Designing a small binder against an oxidoreductase domain protein

A phenylalanine stands out at this site, on a strand whose backbone is available for pairing, with a helix close by. The target is a Gfo/Idh/MocA-like oxidoreductase C-terminal domain-containing protein from Pleosporomycetidae, possibly just one domain of it. All structures and binding effects here are computed predictions, not measurements.

Target sequence: MHHQLSVLVEGPGLTPTARSHWSFLLSTPPHHLGLLLNVVVLDHATLTYGFEARSGHPVTTTSSEGRVVIADIPANRYREVVEVVSREAAPRDGVDRCQDWILSALISLEAEELVPAGTAALVSEMVGETAASVAARPGERWIPSGPG

Starting binder, 89 residues: MSLIKELKKLEKEGKLKVKVTDENGEDLSGRVKLEYDEEEDSLEVVYINSKGQIWIDPLNPDDIDFDDDLDFDLEVEIGGDTIFIEIIQ

That phenylalanine is target F51. The binder lays its fourth strand alongside it, with backbone hydrogen bonds from I54 to target F51 and A53, and from I56 to target A53 and S55. Binder W55 rests against target F51, A53 and the helix residue V82, while E44, on the binder's third strand, forms a salt bridge with target R54. Edits always refer to the binder, and each variant is compared with the parent, the best design so far.

The W55Y and D57F changes seem to hurt predicted binding badly. No reliable pose emerges. Tyrosine offers less surface than tryptophan to target F51, A53 and V82, and phenylalanine cannot replace the aspartate's side-chain hydrogen bond to target S55. Either could be responsible.

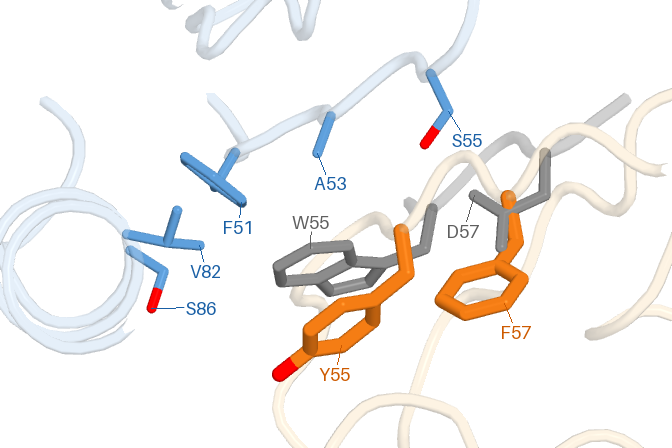
W55Y and D57F overlaid on the parent's pose near target F51, A53, S55 and V82, with old side chains gray, new ones orange and target residues blue. These views use one predicted model apiece and draw its polar contacts as dashes; the text goes by what most predictions agree on, which may be fewer bonds.

Where E40F and N60Y are made, predicted affinity climbs. Both put aromatic rings on binder loops, but neither position touches the target steadily before or after, so contacts do not explain the gain. This variant becomes the parent.

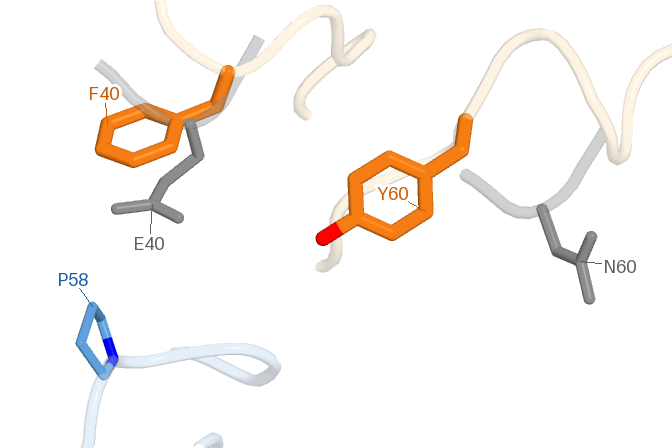
E40F and N60Y, with target P58.

Introducing E44I and I54M lowers predicted affinity. Uncharged I44 gives up the salt bridge to target R54. Binder M54 still lies against target E52 and pairs with A53, but loses the backbone bond to F51. Methionine lacks isoleucine's strand-favoring branch, which may loosen the pairing.

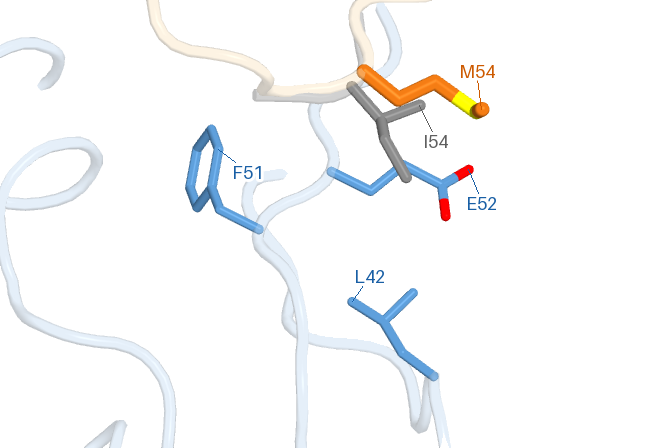
I54M beside target L42, F51 and E52.

Q53F with I56H appears to impair modelled binding severely. The binder has no dependable placement. In the parent, Q53 leans on target F51 and hydrogen bonds to the backbone of target S86, a bond that a phenyl ring cannot make. Histidine also brings a polar ring to where I56 fits against target E52 and R54.

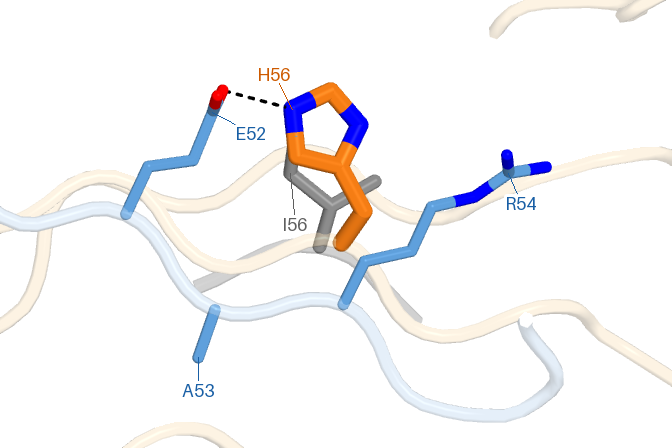
I56H beside target E52, A53 and R54.

The E44S and I56E changes seem to hurt greatly in the prediction. The pose becomes uncertain. Serine removes the charge facing target R54, and although E56 might seem a substitute, it would also sit near the like charge of target E52.

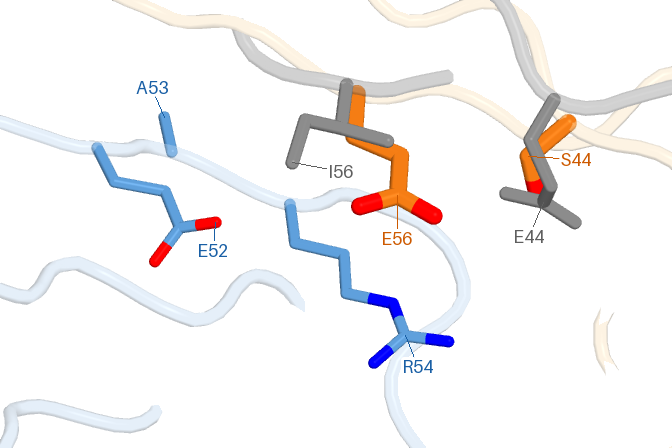
I56E and E44S, with target E52, A53 and R54.

Where I56F and P58Q are made, predicted affinity falls steeply. Binder F56 keeps the isoleucine's contacts, and Q58 trades proline's packing on target S55 for a hydrogen bond involving the backbone. However, binder I54 loses its bond to target F51 and its contact with E52, suggesting that a change at one end of the strand can unsettle the other.

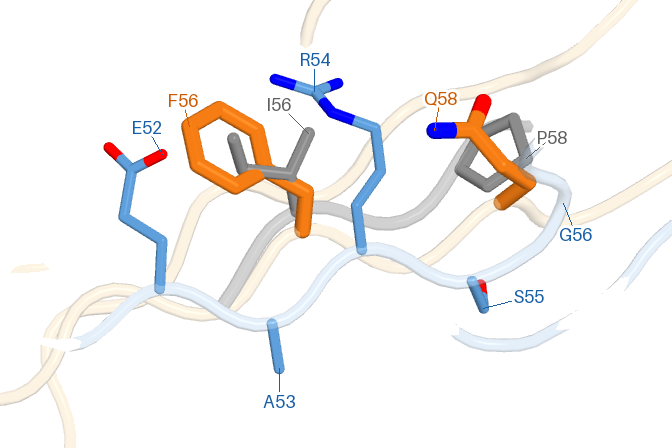
I56F and P58Q along target E52 through G56.

Introducing K33R and L34V lowers computed affinity. These conservative edits lie on the binder's second strand and have no lasting contact with the target in either design. An effect on the binder's own fold is possible, but the interface offers no explanation.

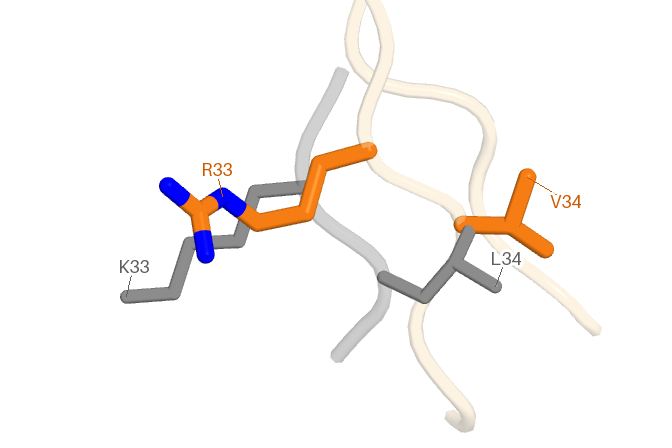
K33R and L34V, with no target residue near enough to draw.

G30D with D71E appears to improve predicted binding. Both are in binder loops, one replacing a flexible glycine and the other lengthening an acidic side chain. Neither position engages the target, so the cause is unclear. Both edits pass into the new parent.

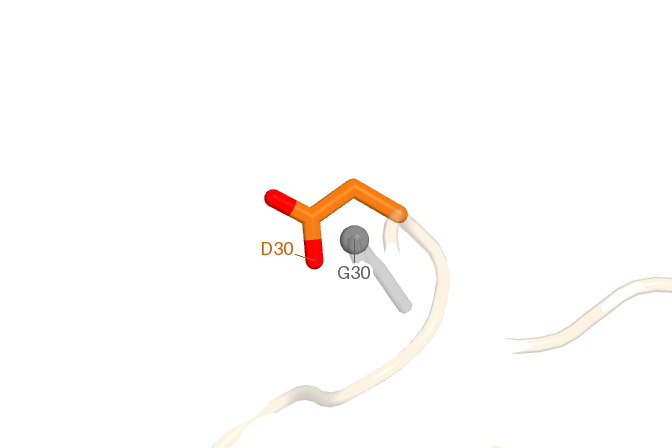
G30D, with no target residue in range.

The W55I and P58H changes seem to do heavy damage to predicted binding. No convincing complex forms. Isoleucine is hydrophobic but lacks the broad face that W55 presents to target F51 and A53, and histidine replaces the compact proline resting on target S55.

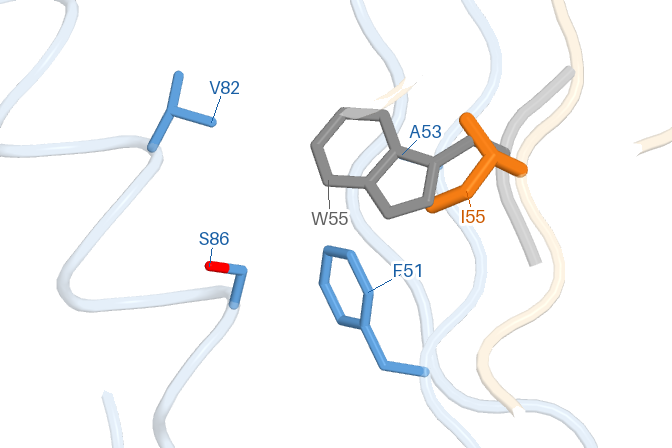
W55I overlaid on the parent's pose, with target F51, A53, V82 and S86.

Where Q53V and I54Y are made, expected affinity drops sharply. The binder's position is unresolved. Valine cannot supply the side-chain hydrogen bond to target S86, and tyrosine may be too bulky for the place I54 occupies against target E52.

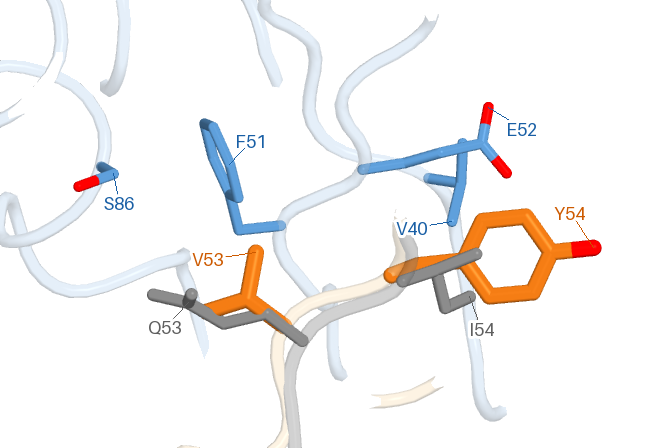
I54Y and Q53V overlaid on the parent's pose, with target V40, F51, E52 and S86.

Introducing Q53H and I56W greatly lowers predicted affinity. Again there is no trustworthy pose. Histidine can hydrogen bond, but perhaps not with glutamine's reach toward target S86, while tryptophan may crowd target E52 and R54.

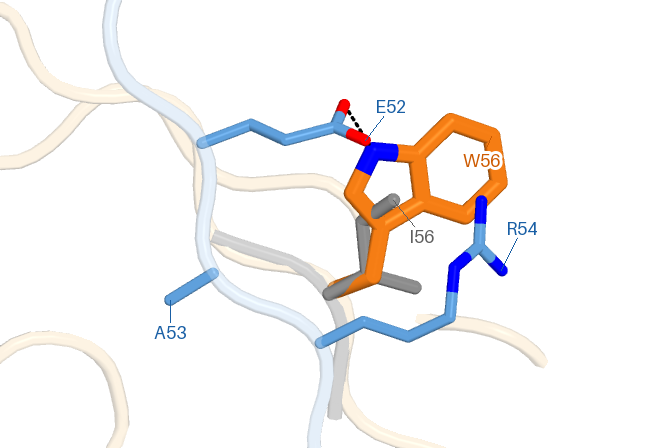
I56W beside target E52, A53 and R54.

E44F with I54L appears to weaken modelled binding drastically. No settled pose is found. E44 only grazes target R54 in this parent, so there is little direct contact to lose. Leucine matches isoleucine in size but branches farther from the backbone, which may suit the paired strand less well, though the two edits cannot be separated.

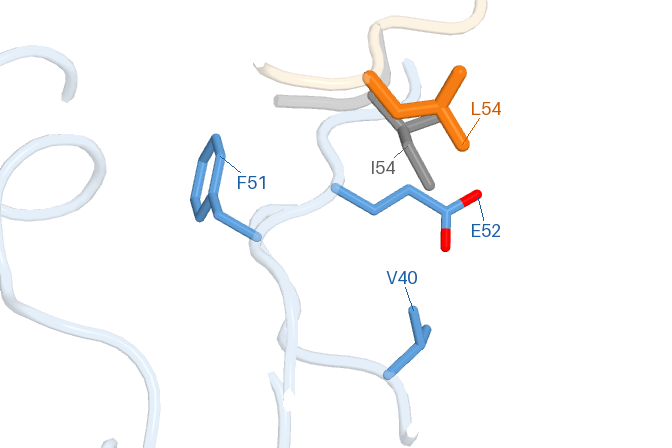
I54L beside target V40, F51 and E52.

The I54F and I56T changes seem to hurt predicted binding severely. The docking is uncertain. Both isoleucines that pair with the target strand are replaced, and threonine keeps the branch but offers less nonpolar surface to target E52 and R54.

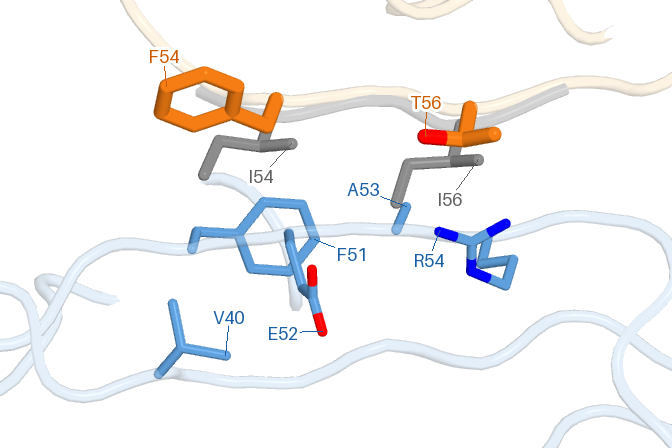
I56T and I54F, with target V40 and F51 through R54.

Where D65E and D81M are made, predicted affinity plunges. Neither position, one in a loop and one on the binder's sixth strand, contacts the target. Binder W55 even gains packing on target V82 and S86, and I56 adds a backbone hydrogen bond to target S55, so the contacts do not account for the loss.

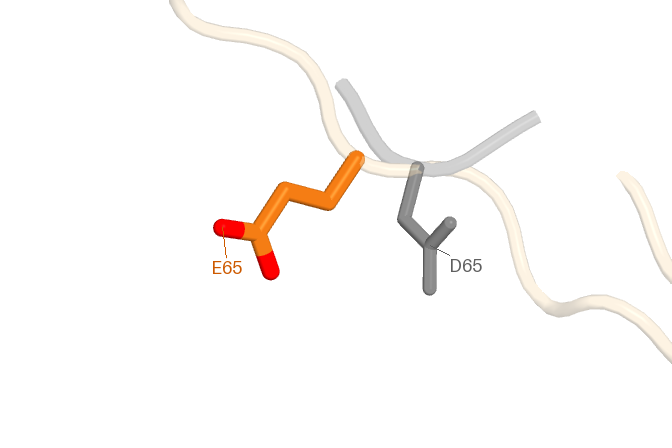
D65E, with the parent overlaid on the variant's pose and no target residue nearby.

Introducing Q53L and I56E sharply lowers expected affinity. No firm pose results. Leucine might still pack on target F51 but lacks the amide that reaches S86. Glutamate at binder position 56 has now fared poorly with two different partners, consistent with repulsion from target E52.

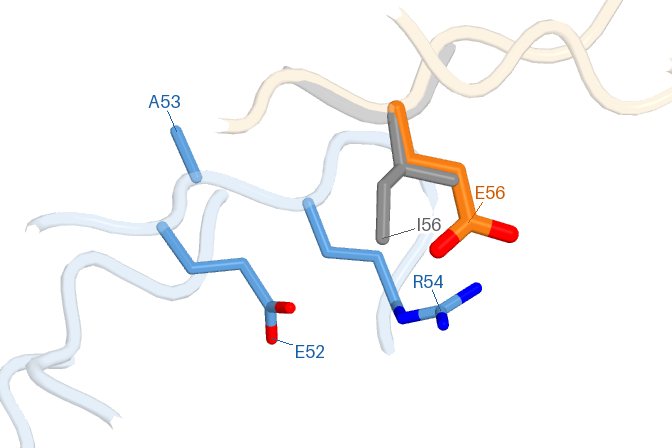
I56E overlaid on the parent's pose, with target E52, A53 and R54.

I54R with I56F appears to impair predicted binding greatly. The binder's new arginine forms a salt bridge with target E52, and F56 keeps the old contacts. Yet the backbone bond to target F51 disappears, as does binder D57's bond to target S55. The added charge pair apparently cannot make up for poorer strand pairing.

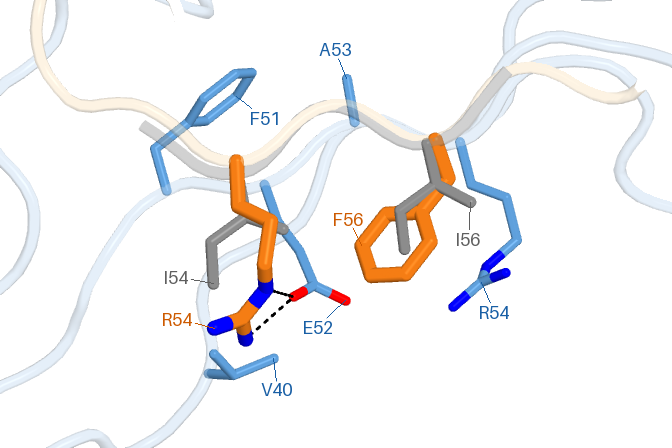
I56F and I54R, with target V40 and F51 through R54.

The I4L and Y60N changes seem to hurt in the prediction. Position 4, in the binder's first helix, makes no steady target contact, and restoring N60 removes the tyrosine's faint touch on target L33. Binder D37 gains a salt bridge to target R54 and F40 packs on target P58, without rescuing the variant. The tyrosine may matter, but I4L could also be the cause.

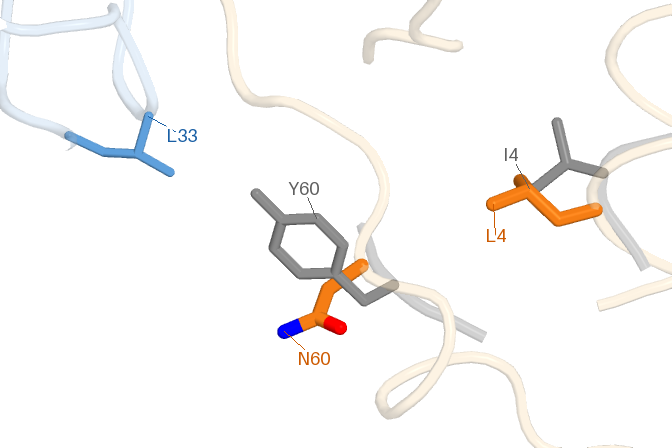
Y60N and I4L, with target L33.

Where P58A and D81M are made, predicted affinity rises. Proline has no backbone NH to donate, whereas binder A58 pairs its backbone with target S55 and nestles against G56, plausibly extending the sheet. Binder F40 also settles on target P58, and W55 reaches target V82 and S86. M81 makes no contact and was also in a much poorer variant, so alanine is the likelier contributor, though it is never tested alone. Both edits are kept.

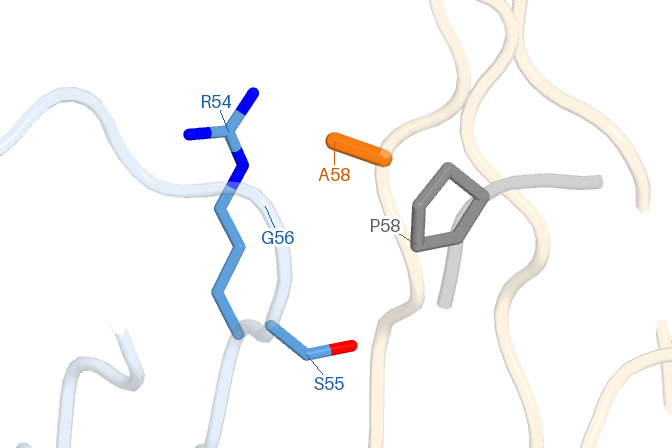
P58A beside target R54, S55 and G56.

This variant is the best overall, carrying G30D, E40F, P58A, N60Y, D71E and D81M. It has a confident modelled interface and is predicted to bind far better than the starting design.

Final binder: MSLIKELKKLEKEGKLKVKVTDENGEDLSDRVKLEYDEEFDSLEVVYINSKGQIWIDALYPDDIDFDDDLEFDLEVEIGGMTIFIEIIQ

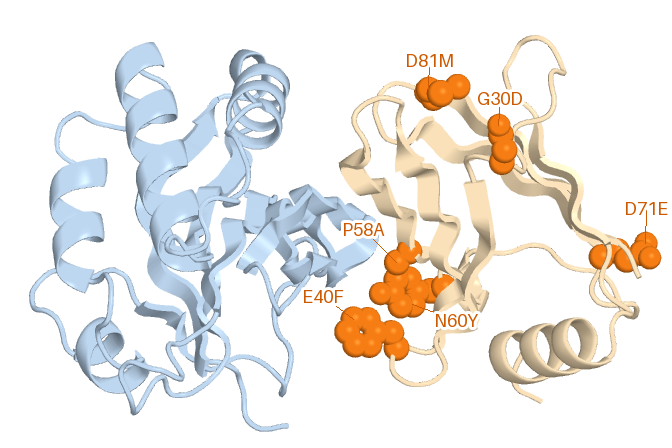
The final complex, with the target pale blue, the binder pale orange and side chains that differ from the start as orange spheres.

The predictions favor a binder strand that pairs with the target's backbone from F51 through S55. They favor isoleucine at binder positions 54 and 56, against target E52 and R54, and a broad tryptophan at 55 covering target F51, A53, V82 and S86. Polar side chains flank this core, with binder Q53 reaching the backbone of target S86, D57 bonding to target S55 and E44 meeting target R54. At binder position 58, small alanine with a free NH seems to suit target S55 and G56. At the rim of the final model, binder F40 lies on target R54 and P58, and Y60 packs on target L33 and bonds to the backbone of G56.

Since every edit comes in a pair, these preferences remain inferences. The predictions argue against rings or charges in place of the two isoleucines, against shrinking the tryptophan or replacing Q53, and against accepting a new side-chain contact at the price of the backbone bond to target F51.